The target here is an HPt domain-containing protein from Alphaproteobacteria; HPt domains relay phosphoryl groups in bacterial signaling. The binder is a minibinder of 65 residues. Nothing was tested at the bench: both the complex structures and the verdicts on binding were computed.

Target sequence: MPHRLHKETPQLVAAFEKRLGNDKIELLSTADCLYASGSKVDFEVVRYIAHRIVGSARLFGCEDLTKPALDVQRLVENGADTDVVIQAVKKLADLIDRKLVEGIPGPDLSGLKLH

Starting binder sequence: SEEEIEKKLKVLKKALELQDKEDEEFIKKLRNAKSPEEAEKVIKEMKSKGFNDFSSYIEKGEKLL

Folding the sequences together gives this model.
């Protein structure tokens, strides 16, 4: 795994960890807003962040976030009850927090092709 | 090769930066909407953008590097 030892890897890991930290904060604060009002804005912020995690998690060694994030995305898209969405958001945020405590393993370049 | 690995790592970092910047602007616009009609317009824009996967930002990052 030579890319894990590459000098650029720590910077990339730090960048994705920063994104995940910001995502956790936004998800939790928006869940509080969902509880209070349940606006379309709040649902869309949750959906968008979850969708972005689904799209990036595998590449950054966080495949275990994909299913929880996809659950959040699909619950919002399917019009699930607000309390169901809130619980899924809190579960995703807890898993993000655990990834940040453990430290992410780094990018998975095996399927990445540049042109 | 070491050169190929380095390029991939730099392209991924650029892709994250590009997506973060664009997403931050959209979320800020959504939260600052002054009417339900304005919010709905931004939501439609975000949903259109939200179907773009990370690969589009990888392509943009590659072209910039």
């Amino acid at each position: 795994m030579p890319h894990r030892l590459h000098k650029e890897t720590p910077q990339l890991v730090a960048a994705f960890e920063k994104r995940l930290g910001n995502d956790k904060i936004e998800l939790l604060s928006t869940a509080d807003c969902l509880y209070a009002s349940g606006s379309k804005v709040d649902f869309e912020v949750v959906r968008y962040i979850a969708h972005r995690i689904v799209g990036s998690a595998r590449l950054f060694g966080c495949e275990d976030l994909t299913k929880p994030a996809l659950d959040v995305q699909r619950l919002v898209e399917n019009g699930a009850d607000t309390d169901v969405v809130i619980q899924a958001v809190k579960k995703l945020a807890d898993l993000i927090d655990r990834k940040l405590v453990e430290g992410i393993p780094g990018p998975d370049l095996s399927g990445l092709k540049l042109h | 090769s070491e050169e190929e690995i380095e390029k991939k790592l730099k392209v991924l970092k650029k892709a994250l930066e590009l997506q973060d910047k664009e997403d931050e602007e959209f979320i800020k616009k959504l939260r600052n909407a002054k009417s339900p009609e304005e919010a709905e317009k931004v939501i439609k824009e975000m949903k259109s953008k939200g179907f773009n996967d990370f690969s589009s930002y990888i392509e943009k990052g590659e072209k910039l590097l």

The site poses a mixed chemical problem. One part is greasy, built from the target's Leu12, Ala15, Phe16, Leu59 and Phe60, with Leu109, Leu112 and Leu114 on a nearby loop. Alongside lies a polar, charged stretch: Glu8, Arg19, Glu26, Asp42, Glu44, Arg47 and Arg52, with Tyr48 and His51 among them. A binder must bury oil against oil while giving each charge a suitable partner. The starting design does most of this with its long helix 1, and helices 2 and 3 add further contacts. It was the first design to be improved upon, so it served as the best design so far when the trials began.

In trial 1, D23N + E40G + G50P was modeled, and the complex with the target was destabilized. Asp23, on helix 1, had hydrogen-bonded to the target's Tyr48 and formed a salt bridge with its Arg52. Asn23 kept the hydrogen bond but, being neutral, only touched Arg52. Gly40 gave up a salt bridge to the target's Lys40, and Pro50 lost a backbone hydrogen bond to His51. Lost charge pairing probably contributed, though the three mutations cannot be separated. The starting design remained the best.

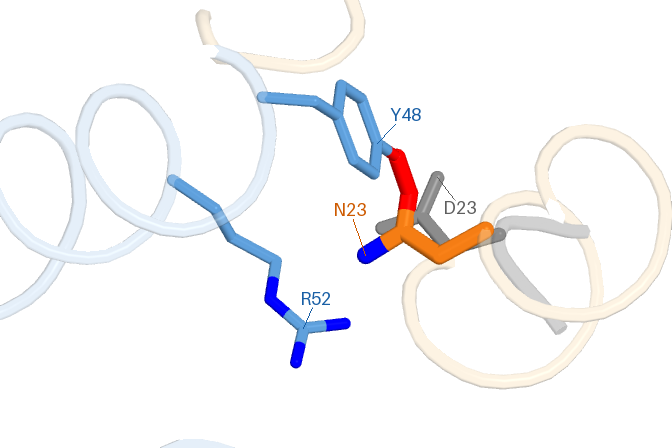
D23N beside the target's Tyr48 and Arg52, with the old side chain in gray, the new one in orange and the target's residues in blue. The close-ups each come from a single predicted structure, whose polar contacts are dashed; the discussion ignores those that don't recur across predictions.

Trial 2 took two positions on helix 1. With K8W + I27Y, the predicted association of this binder with the target seems to deteriorate. Lys8 had lain along the target's Leu109, Leu112 and Leu114 and hydrogen-bonded to the backbone of Leu112. Trp8 kept only Leu109 and Leu114, while Tyr27 gained Tyr48. Neighboring Lys7 and Val11 also lost Leu114, so the bulky ring may have disturbed the fit here. The starting design stayed in place.

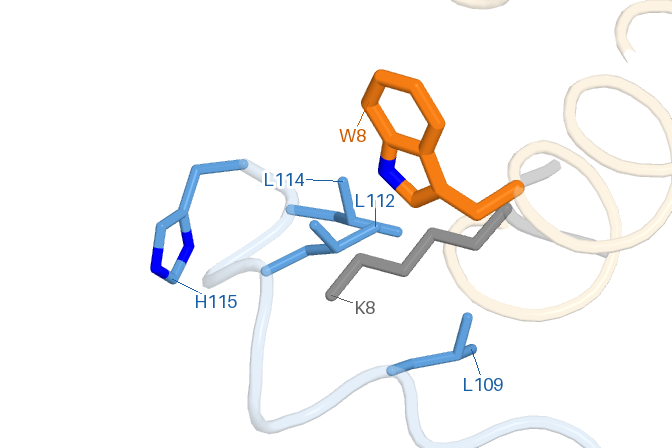
K8W near the target's Leu109, Leu112, Leu114 and His115.

Trial 3 paired a helix 1 mutation with one on helix 3. The L30Y + F54L mutant is expected to bind the target less avidly than the best design so far. Leu30 had rested on the target's Val41 and Glu44; Tyr30 touched Val41 and Val45 and hydrogen-bonded to Asp42. Phe54 had covered Leu59 and Phe60, whereas Leu54 only grazed Gly55, Ser56 and Leu59. The smaller side chain likely buried less greasy surface. The starting design was kept.

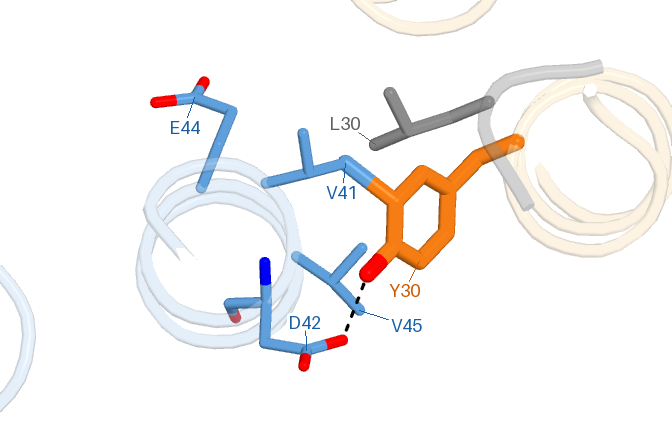
L30Y near the target's Val41, Asp42, Glu44 and Val45.

In trial 4, the predicted binding outcome for K7R + V11L + F54E, with the best design so far as the point of comparison, was a loss. Arg7 and Leu11, both on helix 1, still met the target's Leu114, as Lys7 and Val11 had. On helix 3, Glu54 reached Leu59 and formed a salt bridge with Arg58, but no longer covered Phe60. A charged group is a poor substitute for an aromatic ring on a greasy patch, which may explain the result. The starting design was retained.

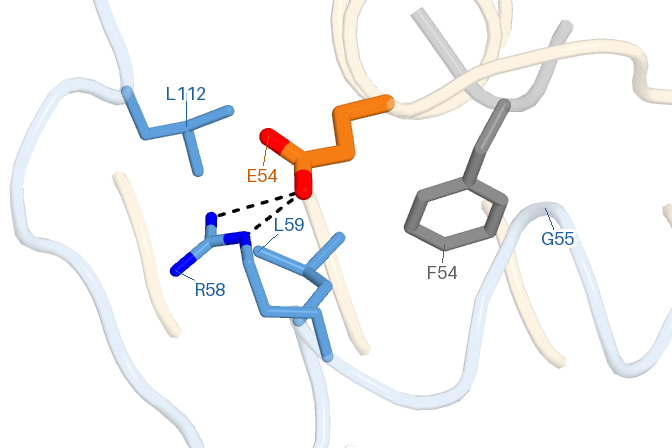
F54E near the target's Gly55, Arg58, Leu59 and Leu112, with the old binder laid onto the new pose.

When K7H + I27L was modeled in trial 5, the complex with the target was essentially unaffected. Both positions are on helix 1. Lys7 had rested on the target's Leu114, which His7 only grazed. Ile27 had hovered near Glu26; Leu27 instead settled against Val45. The small loss at one end and the small gain at the other may have offset each other. With no improvement, the starting design remained the reference.

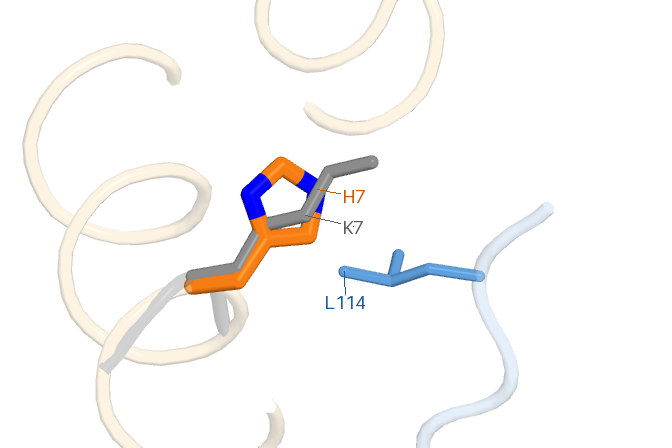
K7H beside the target's Leu114.

Trial 6 changed two charged residues of helix 1. With E6Q + R31L, the predicted association of this binder with the target seems to deteriorate. Gln6 kept the contact with the target's His6 and removed a negative charge from near Glu8. Arg31 had formed salt bridges with Glu26 and Asp42 and a hydrogen bond to Thr30; Leu31 merely skimmed Glu26, Val41 and Val45. A greasy side chain cannot answer two acids, the likelier source of the loss. The starting design was not replaced.

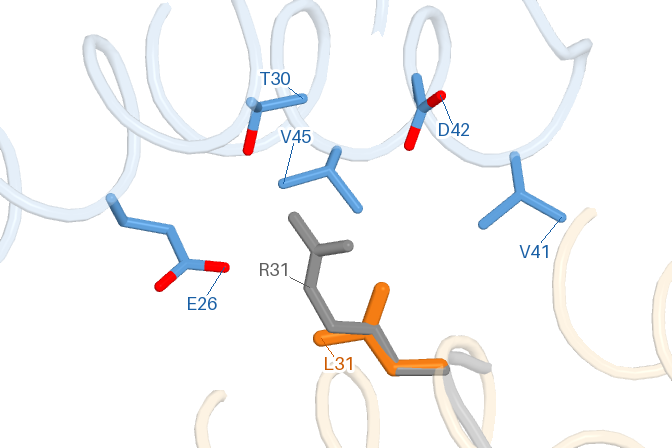
R31L near the target's Glu26, Thr30, Val41, Asp42 and Val45.

In trial 7, the L30F + K47G mutant is predicted to bind the target less avidly than the best design so far. On helix 1, Leu30 had touched the target's Val41 and Glu44, while Phe30 met Val45 instead. On helix 2, Lys47 had rested on Glu44, and Gly47, with no side chain, reached nothing. The larger ring may have fitted poorly, but the lost lysine contact could matter too. The starting design carried on.

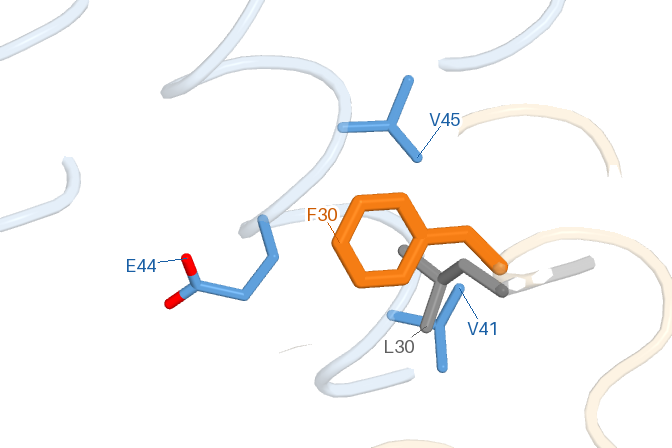
L30F near the target's Val41, Glu44 and Val45.

Trial 8 made three changes on helix 1. The predicted binding outcome for L9Q + L30F + R31N, with the best design so far as the point of comparison, was a large loss. Leu9 had sat among the target's His6, Glu8, Pro107 and Leu109. Gln9 dropped Pro107, though it gained Leu12 and a hydrogen bond to Thr9. Phe30 kept Val41 but not Glu44. Asn31 lost every contact Arg31 had made, including both salt bridges. Shorter and uncharged, it could not replace them, which probably hurt. The starting design stood.

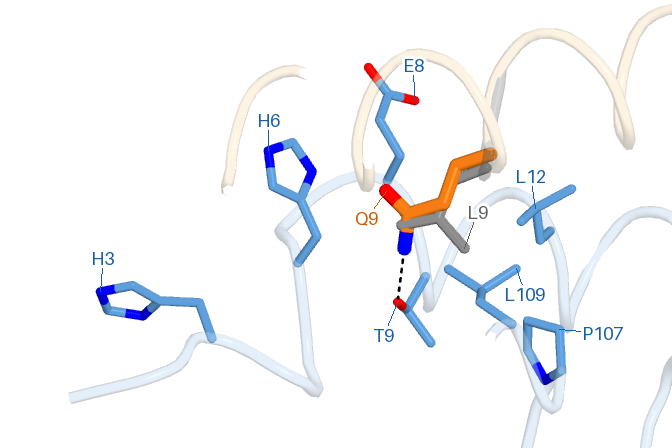
L9Q near the target's His3, His6, Glu8, Thr9, Leu12, Pro107 and Leu109.

When E2D + V11A + K47D was modeled in trial 9, the complex with the target was about as stable as before. Asp2, near the start of helix 1, hydrogen-bonded to the target's His6, which Glu2 had only skirted. Ala11 still touched Leu114. On helix 2, Lys47 had rested on Glu44; Asp47 sat near that same acid, an unfavorable pairing, but formed a salt bridge with Arg47. These opposing charge effects may have balanced. The starting design was carried forward.

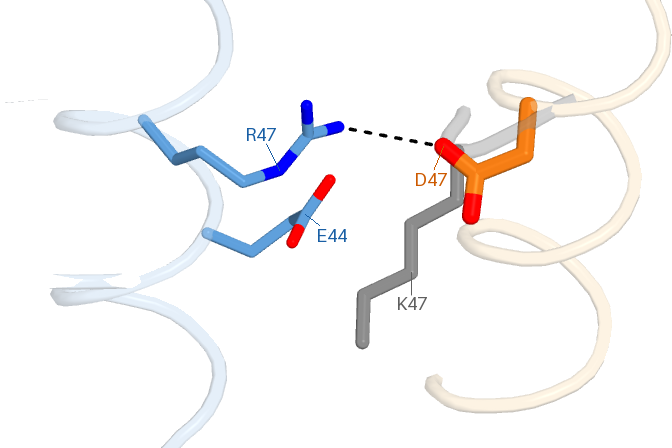
K47D between the target's Glu44 and Arg47.

Trial 10 shortened one side chain and neutralized another, both on helix 1. With L16A + R31Q, the predicted association of this binder with the target seems to deteriorate badly. Leu16 had filled the space against the target's Ala15, Phe16 and Phe60, and its backbone had hydrogen-bonded to Arg19. Ala16 only brushed Arg19 and Phe60. Gln31 kept a hydrogen bond to Glu26 but neither salt bridge. Lost greasy burial and lost charge are both plausible causes. The starting design remained the best.

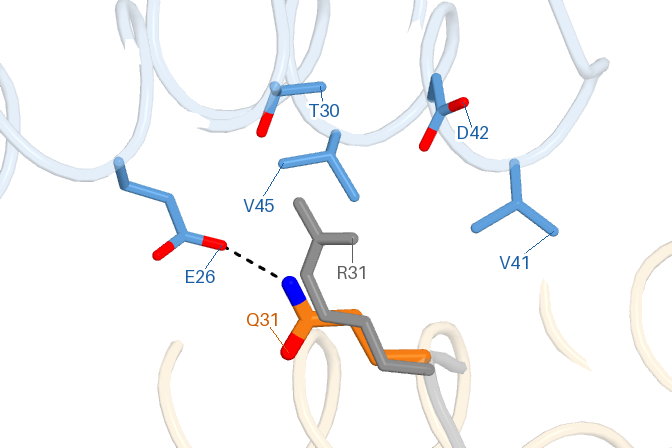
R31Q near the target's Glu26, Thr30, Val41, Asp42 and Val45.

In trial 11, the E6K + K7H + K10R mutant is expected to bind the target about as well as the best design so far. All three positions lie on helix 1. Glu6 had touched the target's His6 with its charge uncomfortably near Glu8; Lys6 touched both. Arg10 turned Lys10's contact with Glu8 into a salt bridge. Against that, His7 barely reached Leu114, and Lys13 lost its hydrogen bond to Gln11. Better charge matching may have been offset by these losses. The starting design was kept.

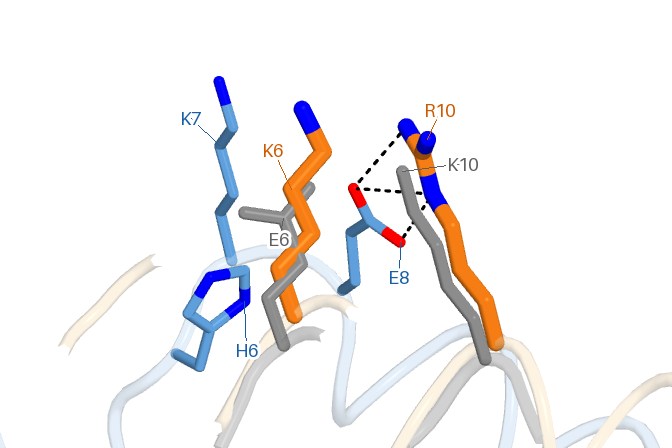
E6K and K10R near the target's His6, Lys7 and Glu8.

Trial 12 touched all three helices. The predicted binding outcome for K8R + M46G + E62L, with the best design so far as the point of comparison, was roughly a wash. Arg8 still lay on the target's Leu109, Leu112 and Leu114 but lost Lys8's hydrogen bond to the backbone of Leu112. Met46 had covered Glu44 and Tyr48, and Gly46 scarcely met Arg47 and Tyr48. Leu62 kept Leu114 and His115 without Glu62's hydrogen bond to the backbone of His115. The retained greasy contacts may have been enough. The starting design held its place.

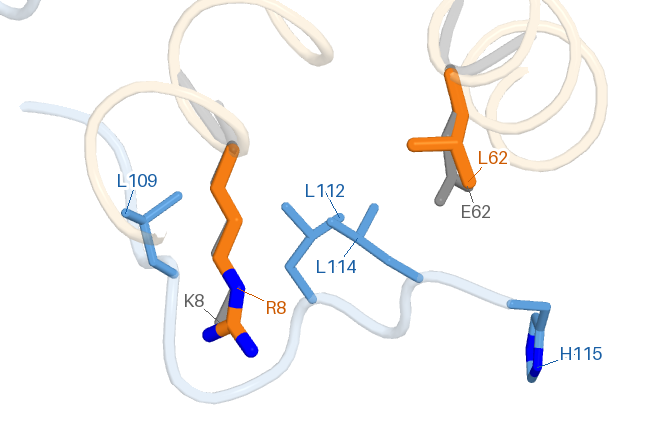
K8R and E62L near the target's Leu109, Leu112, Leu114 and His115.

When E2Q + L12F + D23K was modeled in trial 13, the complex with the target was destabilized. All three mutations are on helix 1. Gln2 still only skirted the target's His6. Phe12 reached well beyond Leu12's contacts with the target's Leu12 and Leu112, adding Leu59, Phe60, Pro107 and Leu109. Lys23 formed salt bridges with the target's Asp23 and Glu26, but put a positive charge near Arg52, where Asp23 of the binder had paired with it. That repulsion may have outweighed the new contacts. The starting design continued.

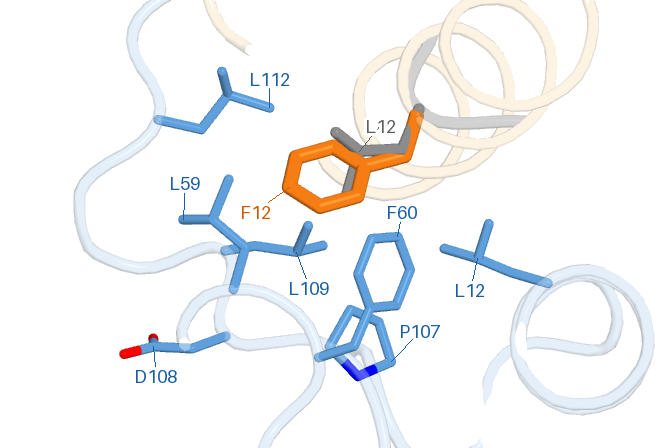
L12F near the target's Leu12, Leu59, Phe60, Pro107, Asp108, Leu109 and Leu112.

Trial 14 placed two changes on helix 1 and one on helix 2. With L9M + L16Y + K49P, the predicted association of this binder with the target seems to deteriorate badly. Met9 kept all of Leu9's contacts and added the target's Thr9 and Leu12. Tyr16 still met Ala15, Phe16 and Phe60 and gained hydrogen bonds, including to the backbone of Ala15 and Phe16. Pro49 lost Lys49's slight contact with Tyr48. The contacts at these positions do not explain so large a drop. The starting design was retained.

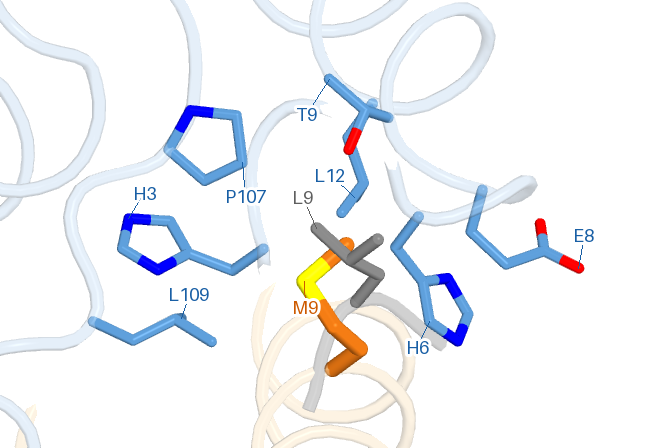
L9M near the target's His3, His6, Glu8, Thr9, Leu12, Pro107 and Leu109.

In trial 15, the K7N + L30A mutant is predicted to bind the target about as well as the best design so far. Both sites are on helix 1. Asn7 only grazed the target's Leu114, and Ala30 only grazed Val41, where Leu30 had also covered Glu44. Meanwhile Ile43 gained Val41, and Lys49 a hydrogen bond to Tyr48. These gains from helix 2 may have made up for the trimmed side chains. The starting design was still the reference.

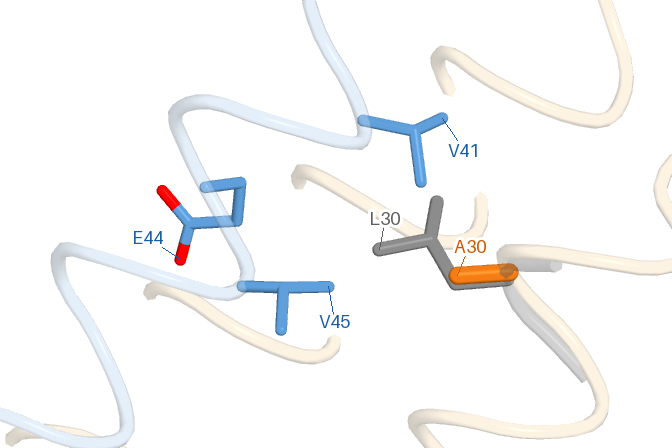
L30A near the target's Val41, Glu44 and Val45.

Trial 16 kept to helix 1. The predicted binding outcome for L9I + Q19W, with the best design so far as the point of comparison, was a large loss. Ile9 stayed against the target's His6, Glu8 and Leu109 and added Leu12, but lost Pro107. Gln19 had hydrogen-bonded to Arg19 and touched Arg52; Trp19 covered Arg19, Arg52 and Ser56 without that bond. Swapping a polar group for a large ring may have suited the arginines poorly, but the contacts alone do not account for the size of the drop. The starting design stayed.

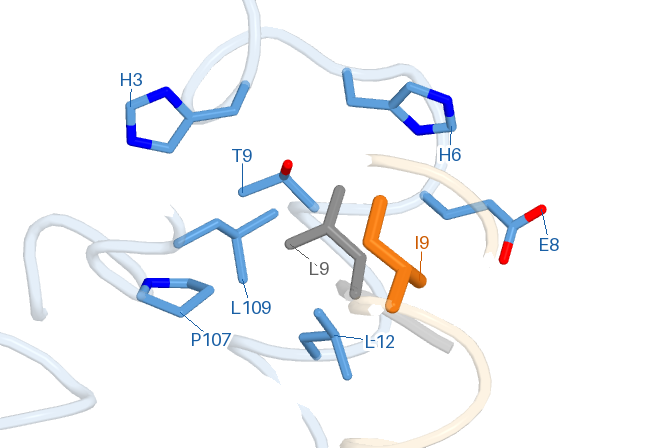
L9I near the target's His3, His6, Glu8, Thr9, Leu12, Pro107 and Leu109.

When D23S + N52G was modeled in trial 17, the complex with the target was stabilized. On helix 1, Ser23 hydrogen-bonded to both Tyr48 and Arg52 of the target, replacing Asp23's hydrogen bond and salt bridge. In the loop before helix 3, Asn52 had made no steady contact, while Gly52 came within light reach of Tyr48, His51, Arg52 and Gly55. Its small size may have let the loop sit closer, but neither mutation was tested alone. This double mutant became the best design so far.

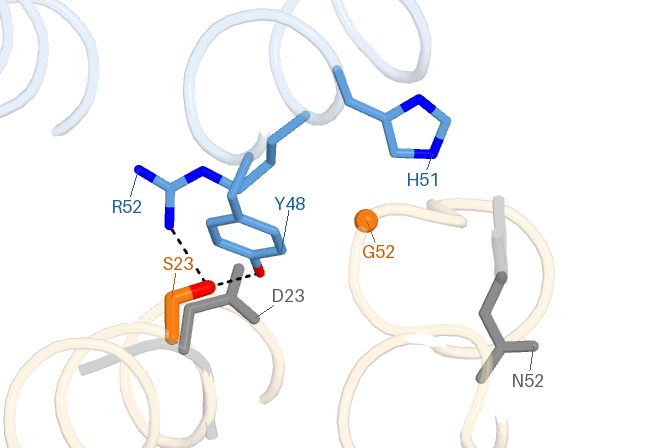
D23S and N52G near the target's Tyr48, His51 and Arg52.

Trial 18 built on that new best, shortening an acid at each end of the binder. With E2D + E62D, the predicted association of this binder with the target seems to hold. Asp2 only skirted the target's His6, as Glu2 had. On helix 3, Asp62 kept the contacts with Leu114 and His115 and the hydrogen bond to the backbone of His115. Unchanged charge and nearly unchanged contacts fit the flat result. The trial 17 design was carried forward.

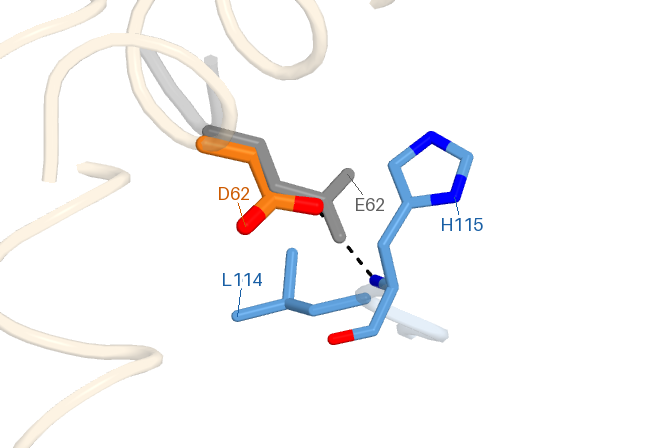
E62D beside the target's Leu114 and His115.

In trial 19, the E2D + K13L + F51A mutant is expected to bind the target more avidly than the best design so far. Asp2 now rested on the target's His6. On helix 1, Lys13 had hydrogen-bonded to Gln11; Leu13 instead lay against Glu8, Gln11 and Leu12. In the loop, Ala51 still touched Tyr48 and added a backbone hydrogen bond to it. A greasy side chain meeting Leu12 is a plausible help, though the mutations' shares are unknown. This mutant replaced the trial 17 design as the best.

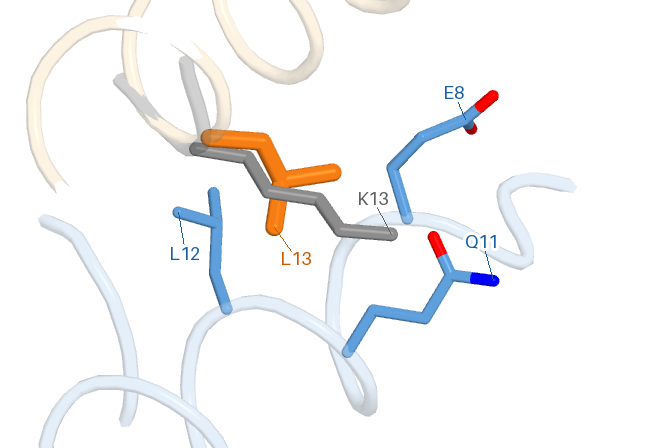
K13L near the target's Glu8, Gln11 and Leu12.

The trial 19 design finished as the best overall. It differs from the starting design by E2D, K13L, D23S, F51A and N52G.

Final binder sequence: SDEEIEKKLKVLLKALELQDKESEEFIKKLRNAKSPEEAEKVIKEMKSKGAGDFSSYIEKGEKLL

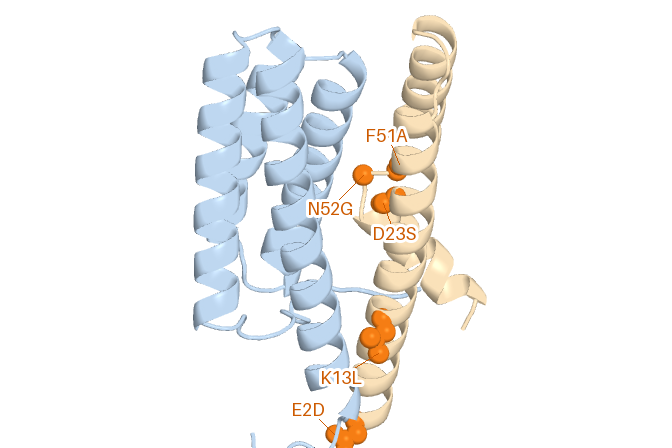
The whole final complex, with the target in pale blue, the binder in pale orange and the side chains that differ from the start as orange spheres.

What this target wants, as far as the predictions show, is a greasy ridge along helix 1 flanked by well-placed polar groups. They favor leucine at positions 9 and 16, against the target's Leu109 and its Ala15, Phe16 and Phe60: every substitution tried there fell in a trial with a large loss, although always with companions. Phenylalanine at 54 suits Leu59 and Phe60, and both replacements accompanied losses. Leucine at 13, facing Leu12, came with a gain.

Arginine at 31 looks valuable because it answers Glu26 and Asp42; leucine, asparagine and glutamine there all accompanied losses. At 23, beside Tyr48 and Arg52, small, neutral serine appeared in a gain, while asparagine and lysine appeared in losses. The loop at 51 and 52 accepted alanine and glycine in improved designs.

Other positions look forgiving. Histidine or asparagine at 7, alanine at 11 or 30, glycine at 46, and leucine or aspartate at 62 all appeared in trials with little predicted change. The predictions advise caution with aromatic rings at 8, 12, 19 and 30, and with positive charge near Arg52, though none of these was tested alone. Above all, added contacts are no guarantee: Phe12, Met9 and Tyr16 all gained some in designs predicted to bind worse.